Q: What surface of the target does this nanobody cover?

A: It lies across the strands of the RNA-binding protein KhpA, from candidate-phyla bacteria, reaching an acidic loop and a neighbouring helix. All structures and binding effects here are computed, not measured.

Q: This is the target: MEDLLKYILEQIASSPEKIKVERSDEEAATVFTINAKDEDKGKIIGKGGKNIKAIRDIVSIIARKENKRVFLKVE

And this is the starting binder: QVQLVESGGALVQPGGSLRLSCAASGFISSDAYMRWYRQAPGKEREWVAGMGDRDGTTSYEDSVKGRFTISRDDARNTVYLQMNSLKPEDTAVYYCNVLEYIDYWGQGTQVTVSS

This is the structural model for those sequences.
């Protein structure tokens, strides 16, 4: 999951080398914290959050095997 | 933009019950991750409970399992924390948190459990 998320973000970003992903596990949820250059945050989120929601949906398909919900946070 | 307001904190005796409410102003997606945190004096804020989505999947910190229940009422745009069998170590400021792609935090409500 983390590798897929990072791959997608790197394809969107102008500065892919600045993409960092941190994983935090809770009992029934996994939260990925995304750090990116300020100019890339808008691209990752998209208008009205459309991009970040689509990215979450893709990653969540992979996460179904772990019976955990995936959430994305942009810092 | 979402604003969160907690209420329901009070002084109670050990063994008592409280229900905390977190009212949201603004739209909360059905996909939002809703959480309760608490911070006792001199300690770091700690996660207490989470509710992942509309399927009702919930999770709890070990010390509150079986005593606390997180729930939501979509019609009222409100998240609840039912706290039963309260203990003095549950004394803290309780914070509501909603995560879509950024964190939204309430200002907190004080719960004091005193013998």
């Amino acid at each position: 999951m983390e590798d897929l998320l990072k791959y997608i973000l790197e394809q969107i970003a102008s500065s892919p080398e600045k993409i960092k992903v941190e994983r935090s596990d809770e009992e029934a949820a996994t939260v990925f914290t995304i750090n990116a250059k300020d100019e890339d945050k808008g691209k990752i989120i998209g208008k009205g959050g459309k991009n970040i929601k689509a990215i979450r949906d893709i990653v969540s398909i992979i996460a179904r095997k772990e019976n955990k919900r995936v959430f994305l946070k942009v810092e | 933009q979402v604003q969160l307001v907690e209420s329901g904190g009070a002084l109670v005796q050990p063994g008592g019950s409280l229900r905390l409410s977190c009212a949201a102003s603004g739209f909360i997606s059905s996909d939002a991750y809703m959480r309760w945190y608490r911070q006792a004096p001199g300690k770091e804020r700690e996660w207490v409970a989470g509710m992942g989505d509309r399927d009702g999947t919930t999770s709890y910190e070990d010390s509150v399992k079986g005593r606390f229940t997180i729930s939501r009422d979509d019609a009222r745009n409100t998240v609840y924390l039912q706290m039963n069998s309260l203990k003095p170590e549950d004394t803290a400021v309780y914070y509501c948190n909603v995560l879509e792609y950024i964190d939204y935090w309430g200002q907190g409500t004080q719960v004091t459990v005193s013998s």

With each chain numbered sequentially, not by an antibody scheme, and the start as our reference, is the binder variant Y33R/T58V predicted to lose affinity?

A: No, predicted affinity is about preserved, and the reference stays. In CDR1, Y33 hydrogen-bonds to target E26 and rests against E26, A29, V31 and F71. Arginine keeps the F71 contact and forms a salt bridge with E26, which may offset lost contacts, including the binder's hold on target E27. Position 58 makes no steady contact either way.

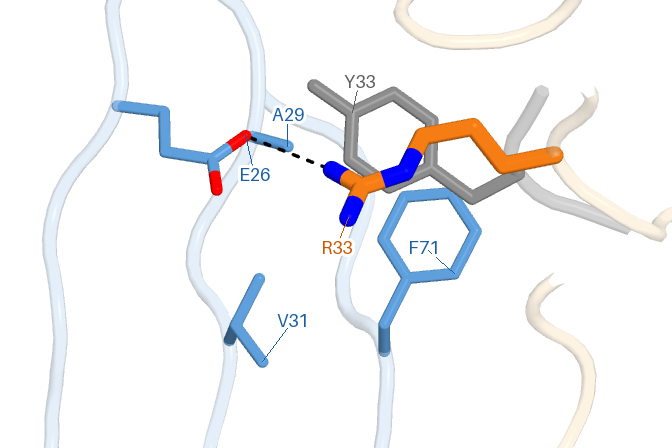
Y33R beside target E26, A29, V31 and F71, with the old side chain gray, the new one orange and target residues blue. Throughout, dashed lines are the polar contacts of just the one model drawn; the discussion ignores those that don't recur across predictions.

Q: Is modelled binding worse or better with L99F?

A: Worse. L99 in CDR3 sits against target V31 and K73. With phenylalanine the binder has no reliable placement, so poor accommodation of the larger ring is only an inference.

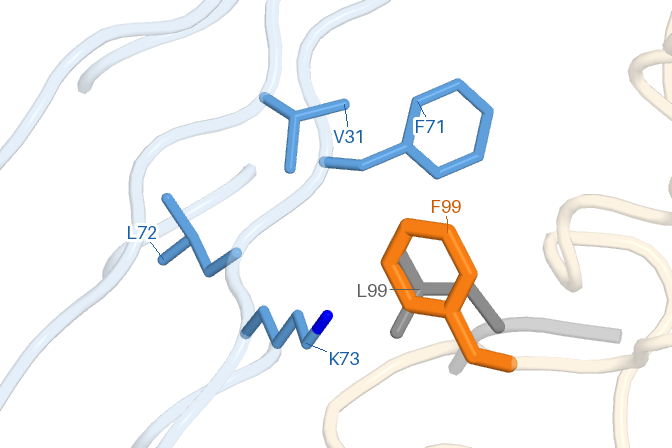
L99F beside target V31, F71, L72 and K73.

Q: Characterise the predicted outcome of Y33N/L99Y.

A: Greatly impaired binding, with no dependable pose. Asparagine may be too short to replace Y33 at target E26 and F71, while position 99 again receives a ring. Either could be responsible.

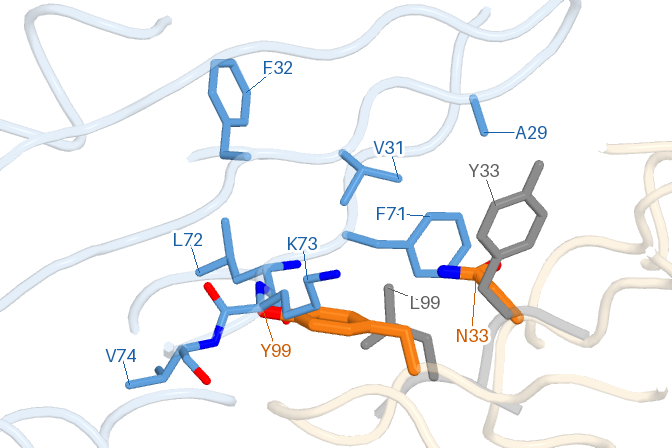
Y33N/L99Y laid onto the reference pose, near target A29, V31, F71 and K73.

Q: Does G52A/D53F make this a better binder?

A: Yes, in the prediction, and it becomes the reference. In CDR2, G52 only grazes target F71, whereas alanine's methyl group packs against it. F53 gives up a salt bridge to target R69 and finds no steady partner. The added packing plausibly helps, though the mutations are not separated.

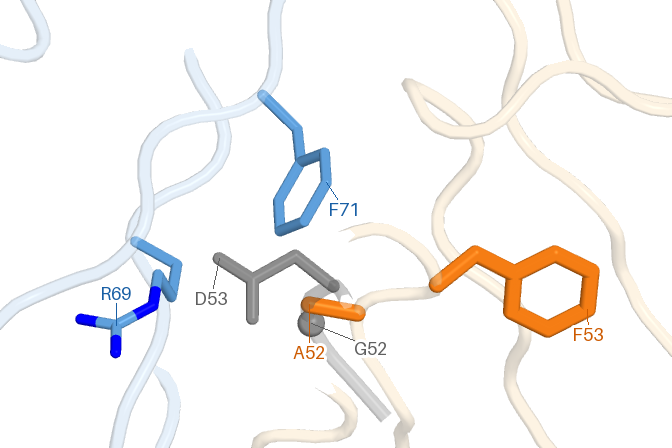
G52A/D53F beside target R69 and F71.

Q: Label L99V/Y101D as gain, loss or neutral.

A: A large predicted loss. In the reference, L99 touches target K73, while Y101 lies against I52, K53 and L72 and pairs its backbone with V74. The variant cannot be placed with confidence, perhaps because both mutations remove nonpolar surface.

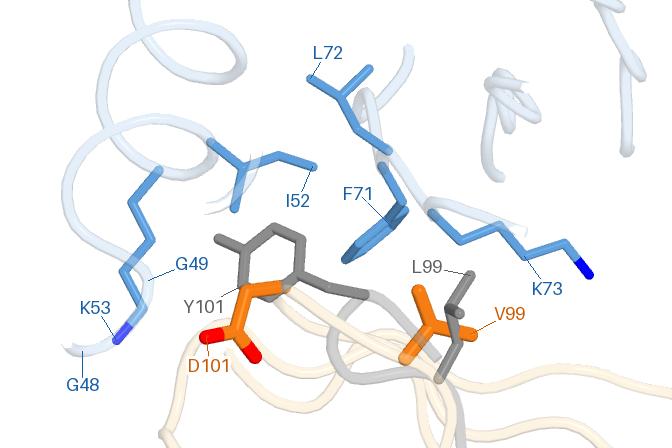
L99V/Y101D near target I52, K53, L72 and K73.

Q: Would R35H tighten or loosen the grip?

A: It is expected to loosen it greatly. R35 forms a salt bridge with target E26, despite lying near the positive K73. Histidine, shorter and mostly neutral, probably cannot sustain that bridge, and no clear pose emerges.

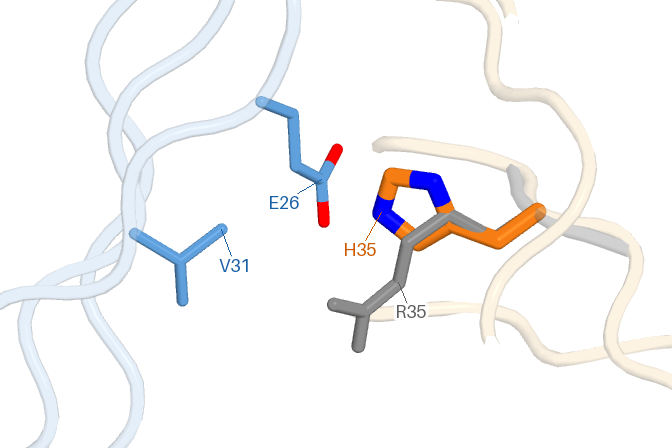
R35H laid onto the reference pose, near target E26 and V31.

Q: Does the D103W variant lose affinity?

A: Yes, predicted affinity falls sharply. D103 in CDR3 pairs with the charge of target K73. Tryptophan removes the acid and adds bulk, either of which might explain why the complex becomes uncertain.

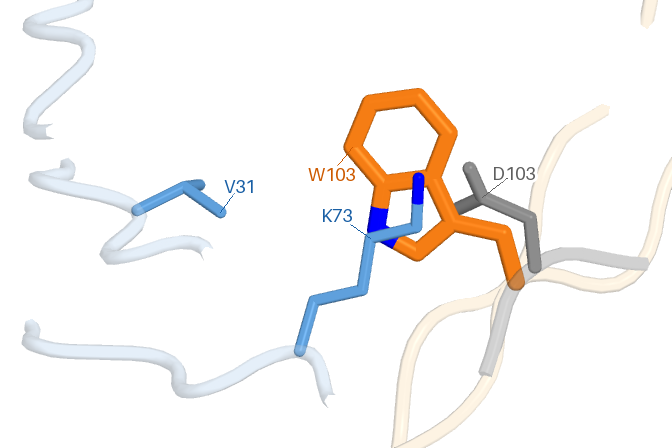
D103W beside target V31 and K73.

Q: Is binding worse or better with Y33Q/Y101K?

A: Far worse, as modelled, with no trustworthy pose. Both rings go, one from target V31 and F71, the other from I52, K53 and L72. The new lysine might also be repelled by target K53.

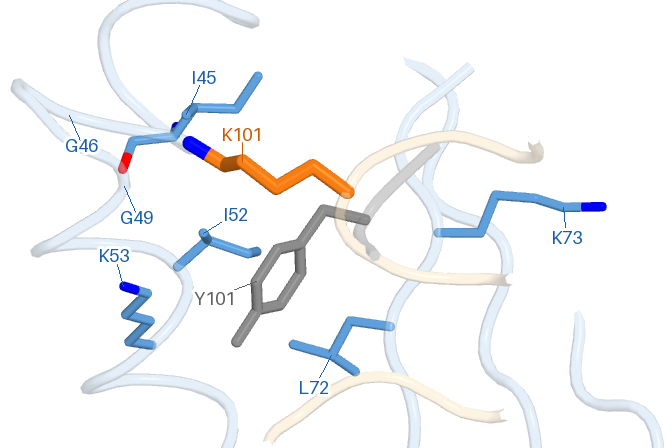
Y101K laid onto the reference pose, near target I52, K53 and L72.

Q: Characterise the outcome of A52G/D103S.

A: Impaired binding is predicted. Glycine again only brushes target F71, and S103 touches K73 without a salt bridge. Both changes could contribute.

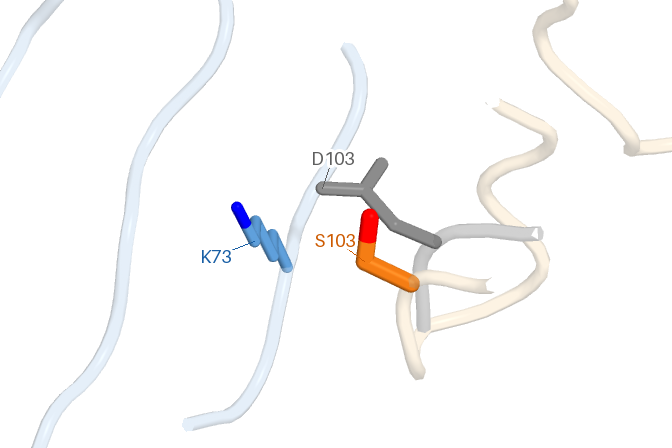
D103S beside target K73.

Q: Does M34S/R54D make a better binder?

A: Yes, it is predicted to, and it is the new reference. Binder R54 sits near target R56, positive beside positive, whereas D54 forms a salt bridge with R69. Elsewhere, Y101 gains packing against target R56 as D31 loses it. Charge matching is a likely explanation, but position 34, without steady contact before or after, could act indirectly.

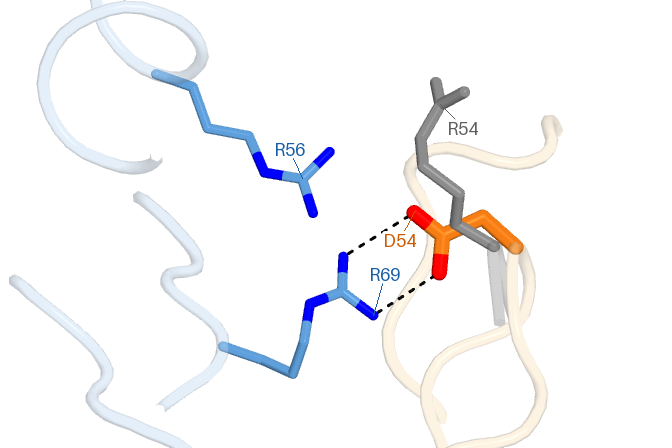
R54D beside target R56 and R69.

Q: Is D55S/D103G a gain, a loss or neutral?

A: A large computed loss. In this reference, D55 bridges to target R69 and D103 to K73. Removing both acids presumably weakens two anchors together, and the binder's position becomes unclear.

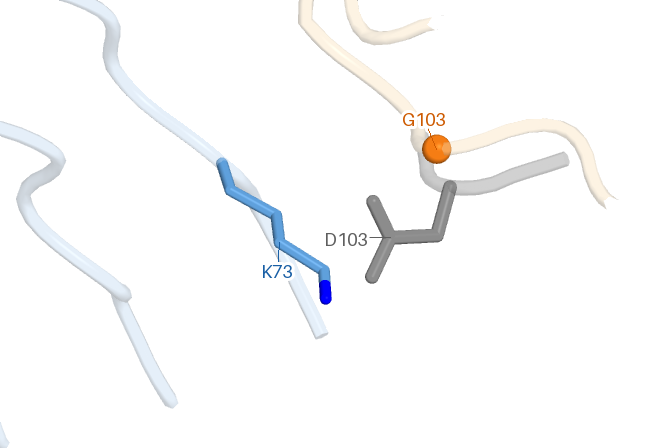
D103G beside target K73.

Q: Would S59Y tighten or loosen the grip?

A: Tighten it, by prediction, so this becomes the reference. S59 in CDR2 touches target E27 and A28 and hydrogen-bonds to their backbone. Tyrosine trades those bonds for packing that extends to A29, and framework Y37 gains a hydrogen bond to target E26. A broad ring seems to suit this loop.

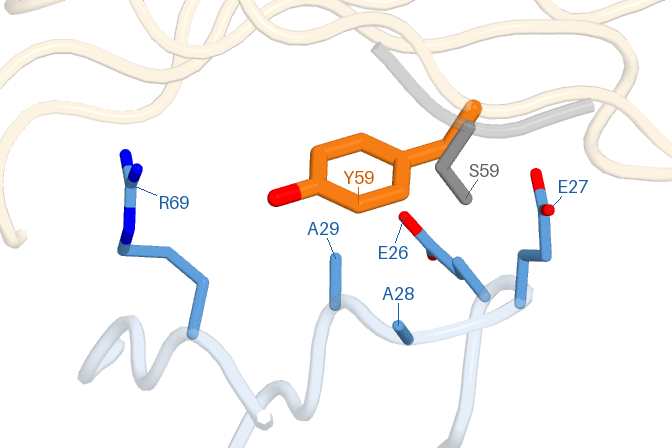
S59Y beside target E26, E27, A28 and A29.

Q: Does D31N/Y59G lose affinity?

A: Yes, a great deal of predicted affinity is lost. The salt bridge from D31 to target R56 becomes a hydrogen bond, and G59 scarcely reaches E27 and A28. The binder thus appears to slacken at both helix and loop.

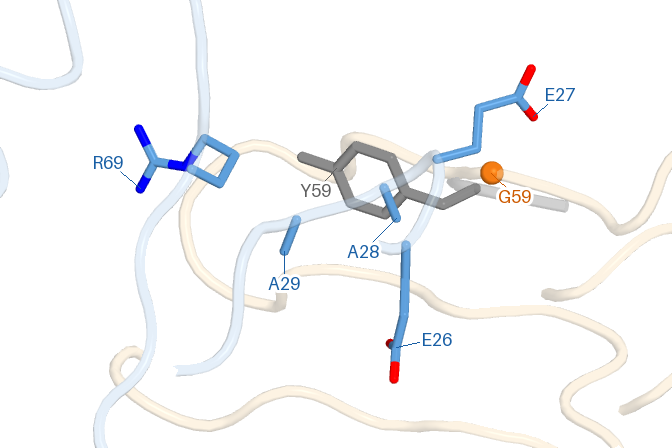
Y59G beside target E27, A28 and A29.

Q: Is binding worse or better with Y33L/Y59D?

A: Much worse in the prediction. L33 keeps target F71 but loses A29, V31 and the hydrogen bond to E26, which binder Y37 and W47 also stop hydrogen-bonding to. D59 places a negative charge beside target E27, probably adding repulsion.

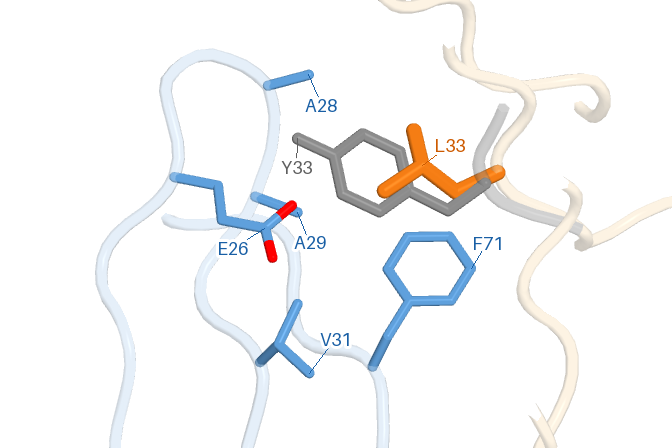
Y33L beside target E26, A29, V31 and F71.

Q: Characterise the outcome of L99V alone.

A: Impaired binding, as computed. Leucine rests against target K73, while the shorter valine only skims L72 and K73. Since phenylalanine also fares worse, leucine seems to offer reach without excess bulk.

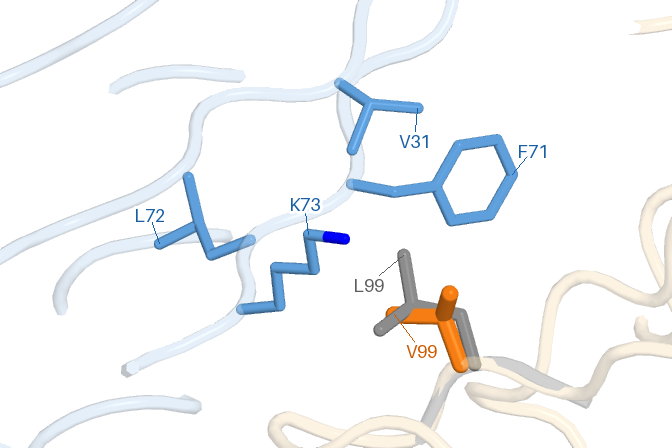
L99V beside target V31, F71, L72 and K73.

Q: Does Y33H make a better binder?

A: No, a far worse one is predicted, with no settled pose. Histidine may be too short to bond with target E26 while covering F71. Tyrosine and the earlier arginine manage both, suggesting that reach and hydrogen bonding matter more than a ring alone.

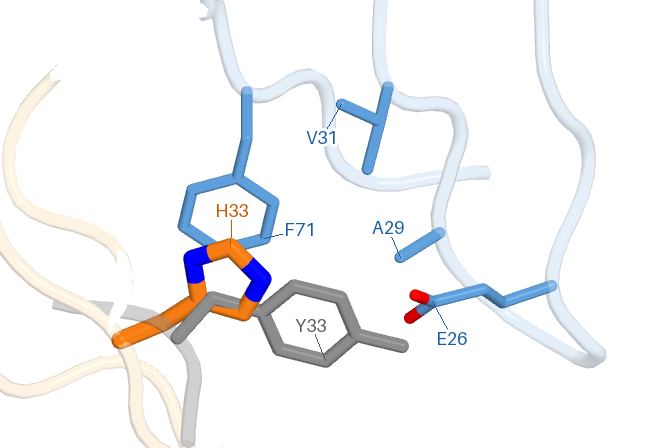
Y33H beside target E26, A29, V31 and F71.

Q: Label Y59T/L99D as gain, loss or neutral.

A: A large predicted loss. The ring covering target E27 to A29 goes, as does the leucine against K73. An acid near that lysine might look attractive, but position 99 may need nonpolar contact instead. Without a reliable pose, the cause stays open.

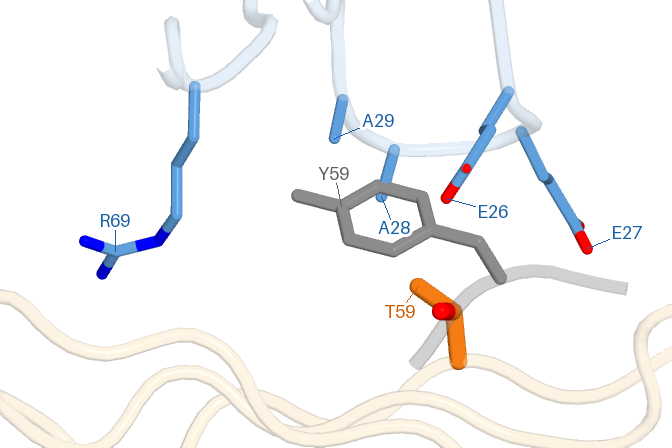
Y59T beside target E27, A28 and A29.

Q: Would Y59S/D103S tighten or loosen the grip?

A: Loosen it markedly, as modelled. S59 still touches target E27 and A28 but not A29, and S103 loses the salt bridge to K73, hardly meeting it. Binder Y37 also loses its hydrogen bond to target E26. These losses probably add up.

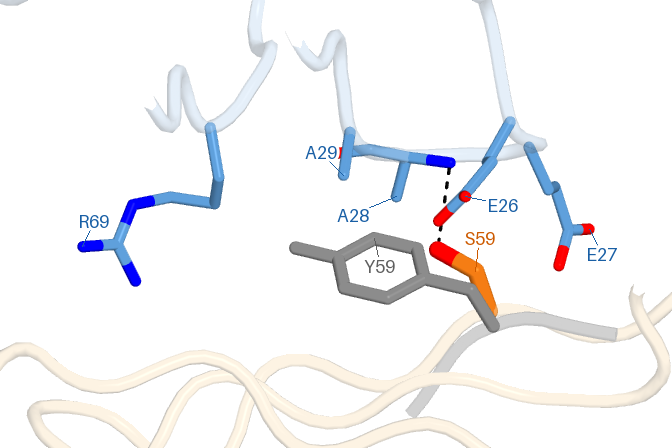
Y59S beside target E26, E27, A28 and A29.

Q: Which design comes out best overall?

A: The one carrying M34S/G52A/D53F/R54D/S59Y. It is predicted to bind far better than the start, with a confidently modelled interface.

Its sequence is: QVQLVESGGALVQPGGSLRLSCAASGFISSDAYSRWYRQAPGKEREWVAGMAFDDGTTYYEDSVKGRFTISRDDARNTVYLQMNSLKPEDTAVYYCNVLEYIDYWGQGTQVTVSS

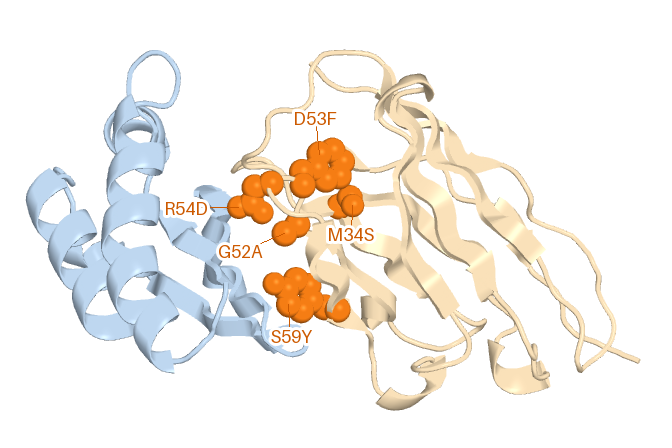
The whole final complex, with the target pale blue, the binder pale orange and side chains that differ from the start as orange spheres.

Q: What does this target want from a binder?

A: The predictions favor matched charges around a packed centre. Target E26 takes a salt bridge from binder R35 and hydrogen bonds from Y33, Y37 and W47, while target E27 meets K65 and the backbone of Y60. The target's basic residues pair with binder acids: R56 with D31, R69 with D54 and D55, and K73 with D103.

For packing, they favor tyrosine at 59 over the loop, leucine at 99 against K73, and a long hydrogen-bond donor at 33 that also reaches F71. Alanine at 52 against F71 and tyrosine at 101 against the helix look useful too, though that evidence comes from paired mutations.

They disfavor shortening 33, resizing 99 and removing the charges at 35 or 103. Less directly, they argue against stripping the rings from 59 or 101 and placing an acid beside target E27.